User: A tryptophan sits in a loop near the start of my target, a Duganella toxin of the type II toxin-antitoxin RelE/ParE family, just ahead of a helix.

The target reads: MTWHPDALADVARLHQFLSQSSPAAARRGAAAIIKAANKIIRTPHLGTPCAEFREWPAKFGKRAYVLRYFILDNGDVLITRVWHSREQKPI

My starting nanobody reads: QVQLQESGGGLVQPGGSLRLSCAASGSIFRLNFMGWYRQAPGKQRELVAAINSDGGTKYADSVKGRFTISRDNAKNTVYLQMNSLKPEDTAVYYCTAIDLSSGDFYWGQGTQVTVSS

Folding the sequences together gives this model.
Amino acid sequence: MTWHPDALADVARLHQFLSQSSPAAARRGAAAIIKAANKIIRTPHLGTPCAEFREWPAKFGKRAYVLRYFILDNGDVLITRVWHSREQKPI
Amino acid sequence: QVQLQESGGGLVQPGGSLRLSCAASGSIFRLNFMGWYRQAPGKQRELVAAINSDGGTKYADSVKGRFTISRDNAKNTVYLQMNSLKPEDTAVYYCTAIDLSSGDFYWGQGTQVTVSS
């Protein structure tokens, strides 16, 4: 599994936002994203198809993060974006 | 546990250059993301540059063509070469890293960069 630099920057941005008010929530949010990424590796075709990529919700309390990924020709997963469900979907 | 140590900040004239370094130390080092953020007075912290473990990079539009991020995996160090510096680049620069195996985020203490005549 590979993380695109865009996705890593997204995760850092989301973590920084939460940690300003709740470092504990920021840690739980990061853990939820990583747990979802590990589930994607196990069953990558279960994510919701969207054009040439797939989307996977990472439940976090009453809300979710969304991971965008696609499956490479060799079967590997590339995570390209991560956003909060209240945010505008990235391009 | 990982510790990040920034260095290379300082005062420089417009058009000048600086090279920031961020050395990661600690136990097992598996950092999938290392990057630089900056925060100017009265502004929000913004991404400057990031690099993944495969050497893929991302830059803020305001620094493209002037700044270069690079990574030395043998030394667990990330560099930010800053060329053609402008007064608008004045900020505290923070190194950050993510250990994706643990979900831990690390931030350095910051290094001041001041671009002024």

How do they meet?

Model: That tryptophan is Trp3, numbering sequentially along each chain rather than by an antibody scheme. The binder's CDRs and some framework residues cover it and the target's helical stretches from Pro5 to Gln16 and Arg27 to Lys35. All structures and binding effects here come from computation, not measurement.

User: How does p.Asn52Ile/p.Lys58Asn compare with the start?

Model: It falls short in predicted affinity, with no reliable pose. In CDR2, Asn52 hydrogen-bonds to the target's Trp3 backbone, and Lys58 forms a salt bridge with its Asp6. Isoleucine cannot supply that bond, nor asparagine the charge, so either loss could matter.

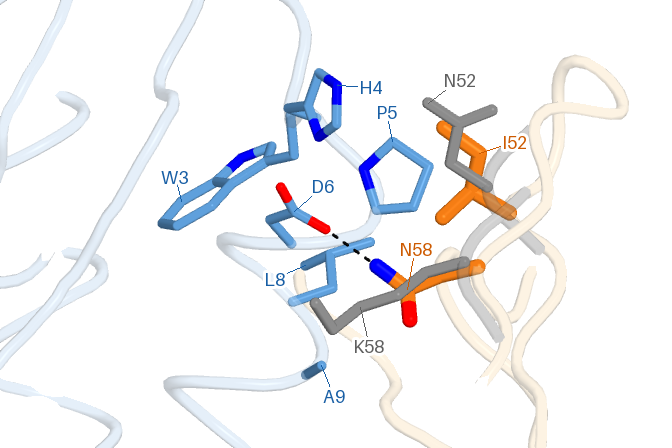
Edits p.Asn52Ile/p.Lys58Asn near target Trp3, Pro5 and Asp6, with old side chains gray, new ones orange and target residues blue. Dashes in these pictures mark polar contacts in a single prediction; the text follows the consensus of the predictions, so the two can differ.

User: Is binding better or worse with p.Phe33Ile/p.Asp54Leu?

Model: Worse, the prediction says, and the placement is uncertain. Phe33 in CDR1 lies against the target's Leu8, Ala9 and Ala12, while Asp54 in CDR2 only grazes its Thr2. Losing the ring is the likelier cause, though untested alone here.

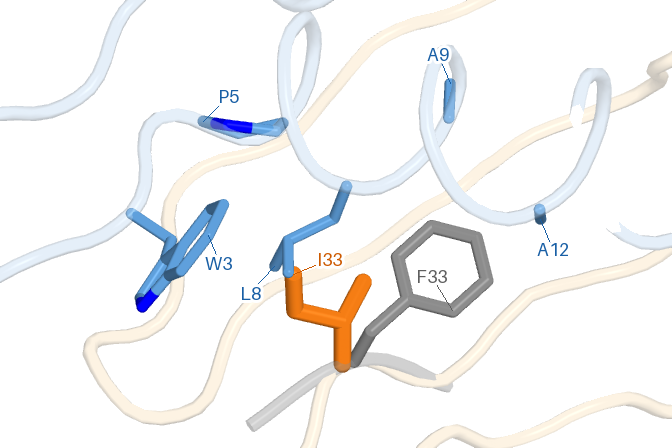
Edit p.Phe33Ile, overlaid on the earlier pose, near target Leu8, Ala9 and Ala12.

User: Does p.Asn52Tyr weaken or strengthen the grip?

Model: It weakens the modelled grip, leaving no trustworthy pose. Tyrosine probably cannot fit where the small amide meets the target's Trp3 backbone and Pro5.

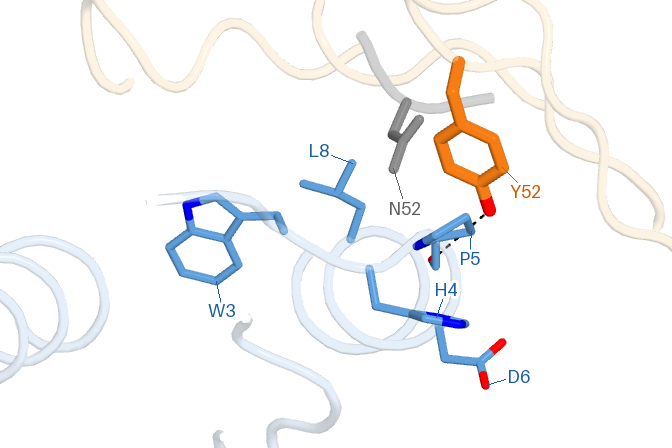
Edit p.Asn52Tyr near target Trp3 and Pro5.

User: Is p.Ile98Val an upgrade or a downgrade?

Model: A predicted downgrade, without a dependable pose. Ile98 in CDR3 rests on the target's Ala12, and valine, a carbon shorter, may not reach the helix.

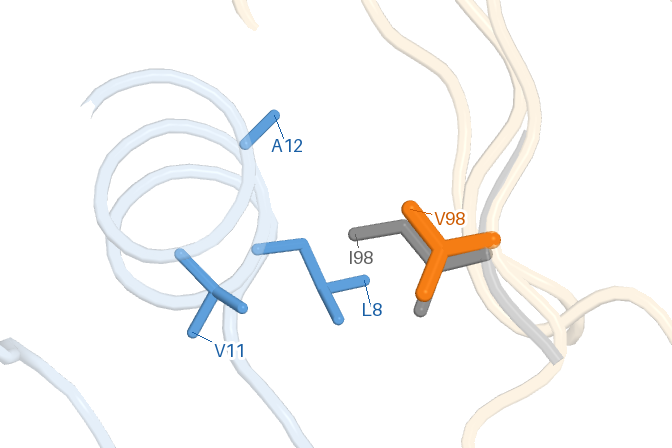
Edit p.Ile98Val near target Leu8, Val11 and Ala12.

User: What's the likely effect of p.Thr57Ala/p.Phe105Leu?

Model: Likely a gain in binding, so this candidate becomes the running best. Position 57 in CDR2 skims the target's Pro5 either way. In CDR3, Phe105 touches the target's Val11, Ala12, His15 and Ala30, whereas leucine keeps only His15. The contacts don't explain the gain, and neither edit can claim it alone.

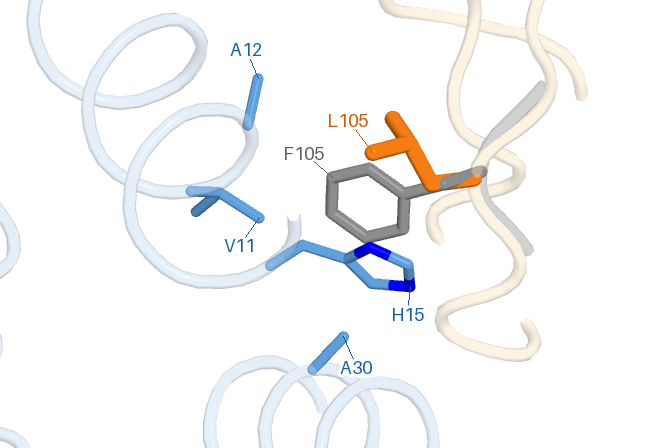
Edit p.Phe105Leu near target Val11, Ala12, His15 and Ala30.

User: Does p.Asn52Gly/p.Leu105Thr tighten or loosen the complex?

Model: It loosens the modelled complex greatly, and no clear pose emerges. Glycine has no side chain to bond with the target's Trp3, and threonine offers its His15 less nonpolar surface than leucine does.

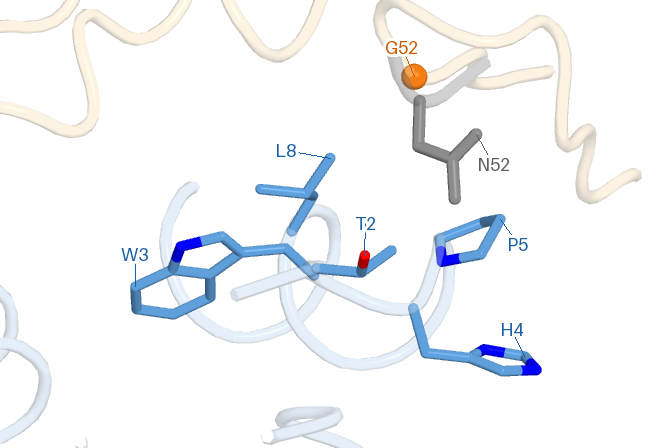
Edit p.Asn52Gly, overlaid on the earlier pose, near target Trp3 and Pro5.

User: How does p.Asp54Gly/p.Gly103Ala compare with the running best?

Model: It matches it closely in predicted affinity and is not kept. Position 54 loses its faint touch on the target's Thr2. In CDR3, Gly103 merely brushes the target, while alanine settles against its Ala30 and Ala31. The binder's Leu105 also reaches target Ala12, without net benefit.

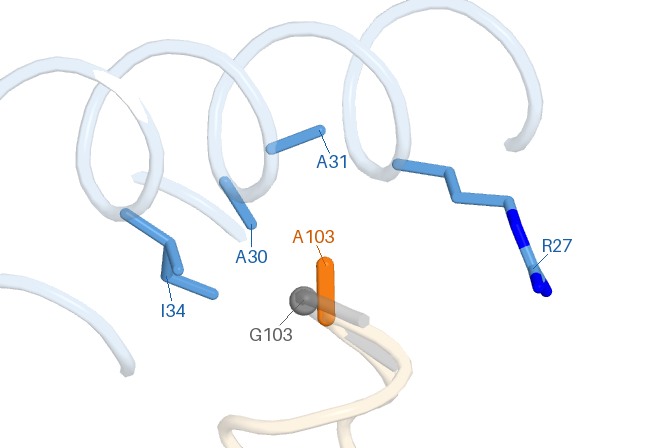
Edit p.Gly103Ala near target Ala30, Ala31 and Ile34.

User: Does binding get better or worse with p.Asp54Asn/p.Ser102Phe?

Model: Most likely neither, so the running best stands. Asn54 grazes the target's Thr2 as aspartate does. Ser102 in CDR3 skims its Ala31, and phenylalanine finds no lasting contact. Both positions seem peripheral.

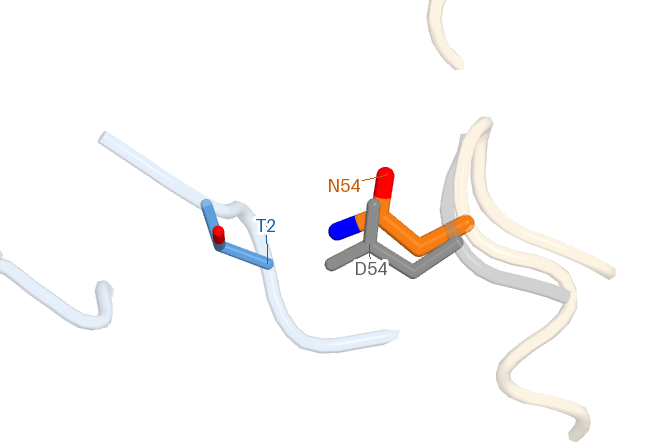
Edit p.Asp54Asn near target Thr2.

User: Does p.Gly103Tyr strengthen or weaken the grip?

Model: It weakens the predicted grip. The ring lies against the target's Ala30, Ala31 and Ile34, which glycine hardly reaches, so the contacts alone don't account for the loss.

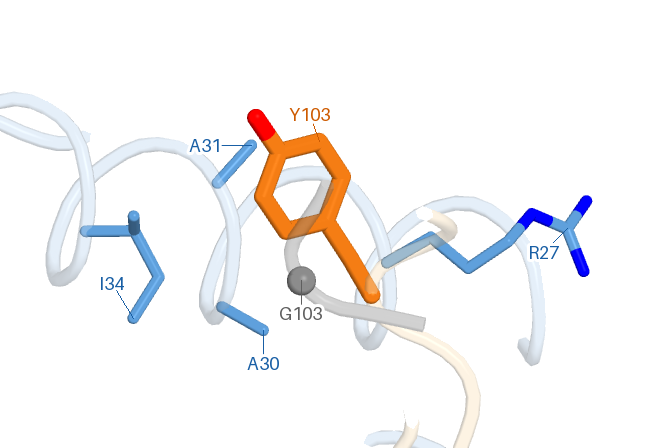
Edit p.Gly103Tyr near target Ala30, Ala31 and Ile34.

User: Upgrade or downgrade for p.Lys58Val/p.Leu105Gln?

Model: A large predicted downgrade, with the pose unresolved. Valine cannot replace lysine's salt bridge to the target's Asp6 and has less reach toward its Pro5 and Ala9. Glutamine turns the side chain beside its His15 polar. Either could be responsible.

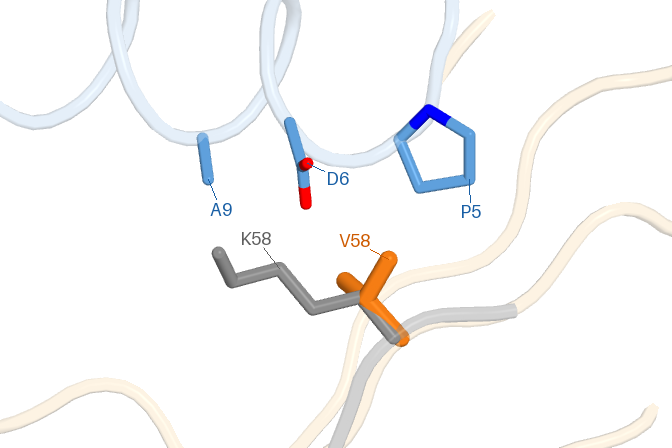
Edit p.Lys58Val, overlaid on the earlier pose, near target Pro5, Asp6 and Ala9.

User: What should I expect from p.Asn52Gln/p.Leu100Ile?

Model: Likely a heavy loss in binding, with no reliable pose. Glutamine keeps the amide but may overshoot the target's Trp3 backbone. Leu100 in CDR3 nestles among the target's Trp3, Leu8 and Ile34, where isoleucine's earlier branch may fit poorly.

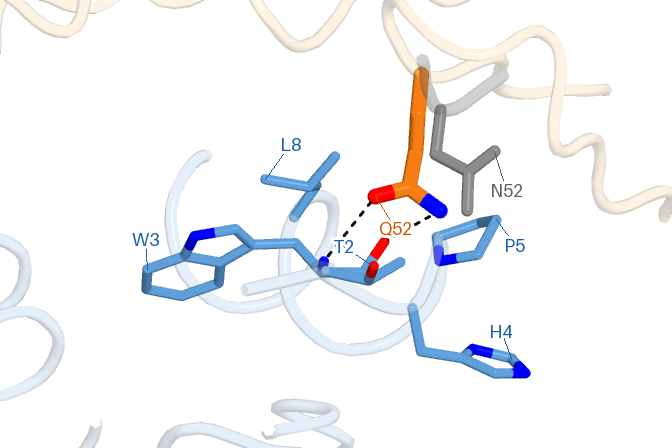
Edit p.Asn52Gln near target Trp3 and Pro5.

User: Is the complex tighter or looser with p.Leu100Val?

Model: Much looser in the model, and the placement is doubtful. Valine is probably too short to fill leucine's hydrophobic spot among the target's Trp3, Leu8 and Ile34.

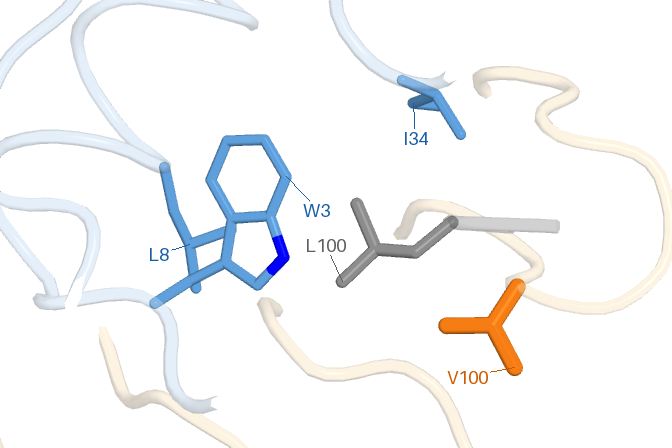
Edit p.Leu100Val, overlaid on the earlier pose, near target Trp3, Leu8 and Ile34.

User: How does p.Gly103Ile/p.Asp104Met measure up?

Model: It falls far short in predicted affinity and lacks a convincing pose. Methionine cannot make the salt bridge that Asp104 in CDR3 forms with the target's Arg27. Isoleucine may also constrain the loop where glycine leaves it flexible.

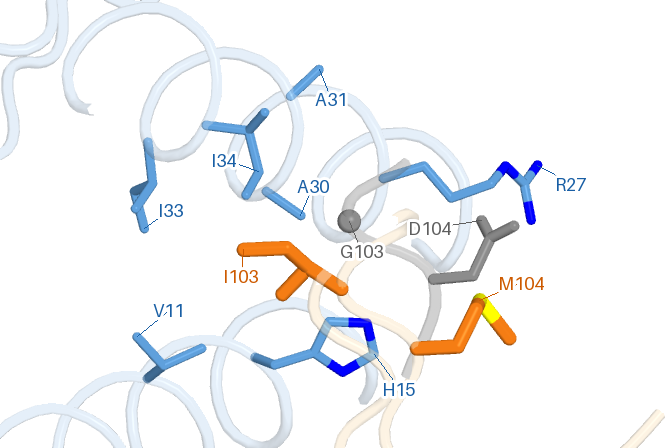
Edits p.Gly103Ile/p.Asp104Met near target Arg27, Ala30 and Ile34.

User: Better or worse with p.Asn52Lys?

Model: Much worse, most likely, with no settled pose. A long, charged side chain seems ill suited to replacing asparagine's short-range bond to the target's Trp3 backbone.

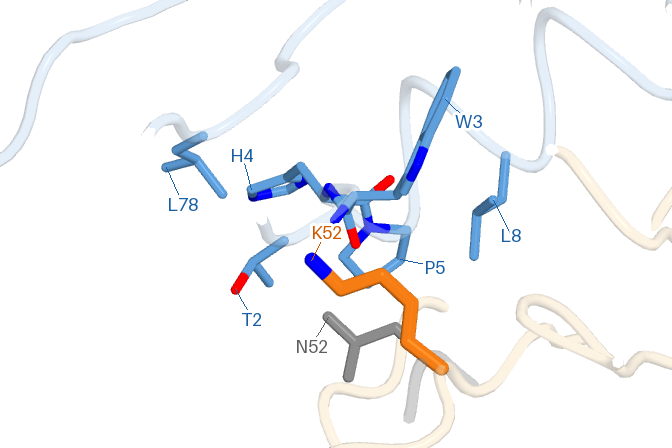
Edit p.Asn52Lys, overlaid on the earlier pose, near target Trp3 and Pro5.

User: What does p.Asn52Leu/p.Ala57Thr do to the grip?

Model: It weakens it, by prediction. Leu52 still meets the target's Pro5 but loses the Trp3 bond, and the restored Thr57 makes no steady contact. The binder's framework Tyr37 gains a hydrogen bond to target Ala9's backbone and contact with Ala12, and its Ile98 reaches target Leu8, apparently without compensating.

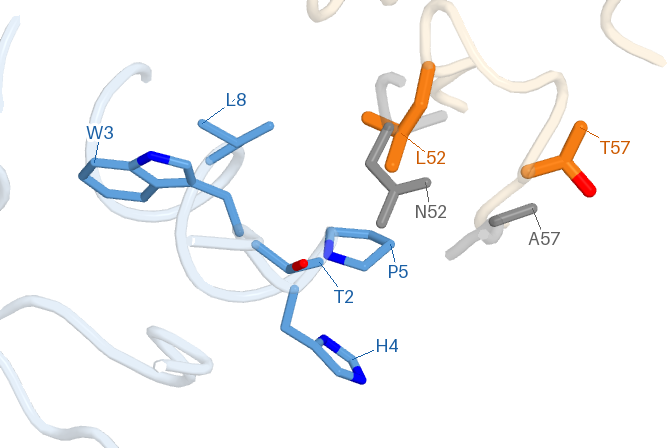
Edits p.Asn52Leu/p.Ala57Thr near target Trp3 and Pro5.

User: Is p.Phe33His an upgrade or a downgrade?

Model: A computed downgrade, with an uncertain pose. Histidine keeps a ring, but a smaller, more polar one, which probably suits the target's nonpolar Leu8 and Ala9 less well.

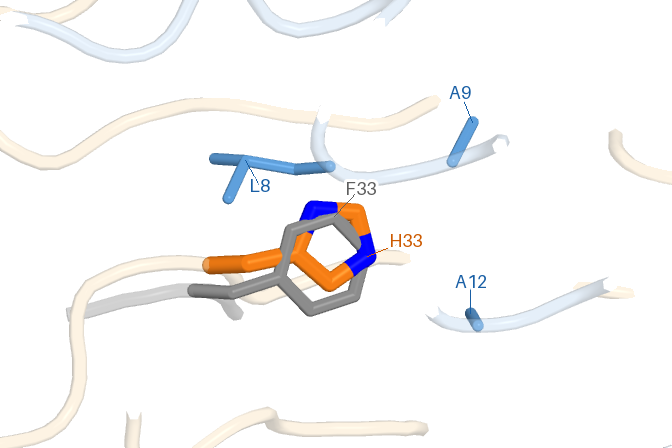
Edit p.Phe33His near target Leu8, Ala9 and Ala12.

User: What's the likely effect of p.Leu100Phe/p.Gly103Tyr?

Model: Likely a large gain in binding, making this candidate the running best. Phe100 keeps leucine's partners, the target's Trp3, Leu8 and Ile34, and may fill the space more fully. Tyr103 spreads over the target's Arg27, Ala30, Ala31 and Ile34, and its backbone hydrogen-bonds to target His15. The binder's Leu105 also reaches target Gln16. Since tyrosine alone is a predicted loss, Phe100 either drives the gain or helps it settle; no candidate tests Phe100 alone.

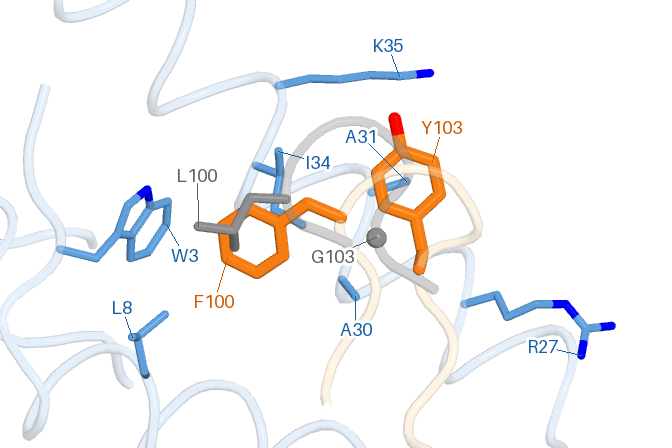
Edits p.Leu100Phe/p.Gly103Tyr near target Trp3, Leu8, Arg27 and Ile34.

User: Does p.Ile98Leu tighten or loosen the complex?

Model: It tightens the modelled complex and is carried forward. Ile98 now touches the target's Val11 and Ala12, but leucine keeps only Val11, and the binder's Phe33 loses target Ala9. Contacts don't explain this gain, though leucine's shape may sit more comfortably.

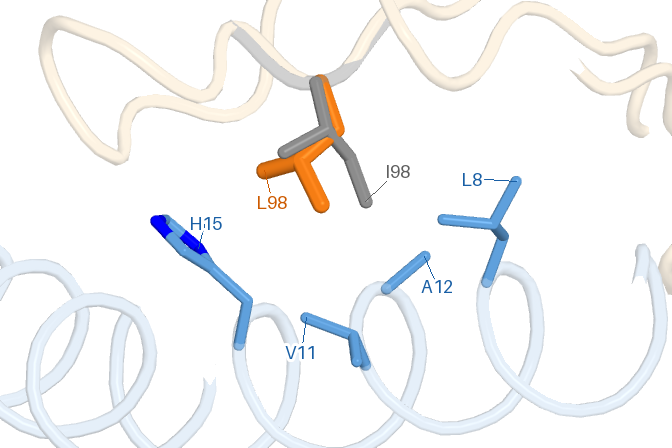
Edit p.Ile98Leu near target Val11 and Ala12.

User: How does p.Asn52Thr/p.Ser102Thr compare with the running best?

Model: It falls short in predicted affinity. Thr52 trades the bond to the target's Trp3 for contact with its Pro5 and Leu8, while position 102 skims its Arg27 either way. The binder's Phe33 regains target Ala9, but its Tyr37 loses a hydrogen bond to target Gln16. The lost bonds are a plausible cause.

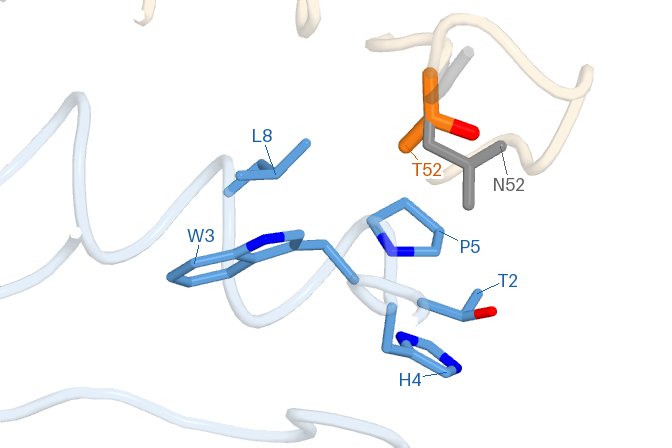
Edit p.Asn52Thr near target Trp3, Pro5 and Leu8.

User: Which candidate is best overall?

Model: The one carrying p.Thr57Ala/p.Ile98Leu/p.Leu100Phe/p.Gly103Tyr/p.Phe105Leu, which has a confidently modelled interface and is predicted to bind far better than the start.

Its sequence is: QVQLQESGGGLVQPGGSLRLSCAASGSIFRLNFMGWYRQAPGKQRELVAAINSDGGAKYADSVKGRFTISRDNAKNTVYLQMNSLKPEDTAVYYCTALDFSSYDLYWGQGTQVTVSS

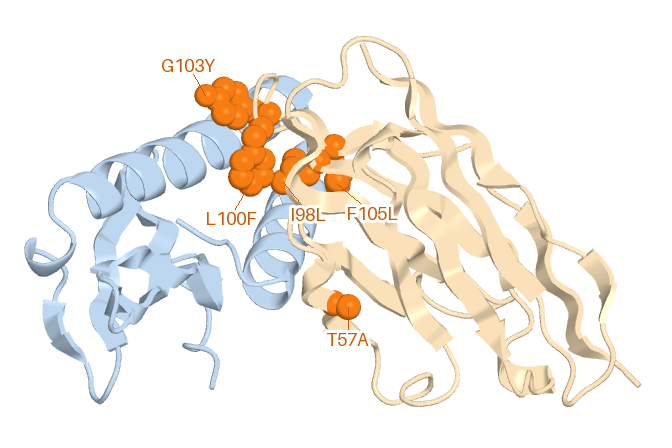
The final complex, with the target pale blue, the binder pale orange and side chains that differ from the start as orange spheres.

User: What does this target want from a binder?

Model: The predictions favor a hydrophobic center. That means Phe100 against the target's Trp3, Leu8 and Ile34, paired with Tyr103 along its Arg27 to Ile34 helix. On the target's earlier helix, they favor Phe33 over Leu8 and Ala12, Leu98 at Val11, and Leu105 beside His15, though the Leu105 gain comes together with Ala57.

Around that center, they favor keeping Asn52's small amide at the target's Trp3 backbone, since every candidate replacing it fares worse. They also favor positive Lys58 opposite target Asp6 and negative Asp104 opposite target Arg27, although both are changed only alongside other edits. Framework Tyr37, Arg45 and Trp107 meet target Gln16 and remain untested, while binder positions 54 and 102 look tolerant.

The predictions argue against shortening the binder's side chains at 98 or 100, making 33 or 105 more polar, and adding bulk at 103 beyond alanine without Phe100.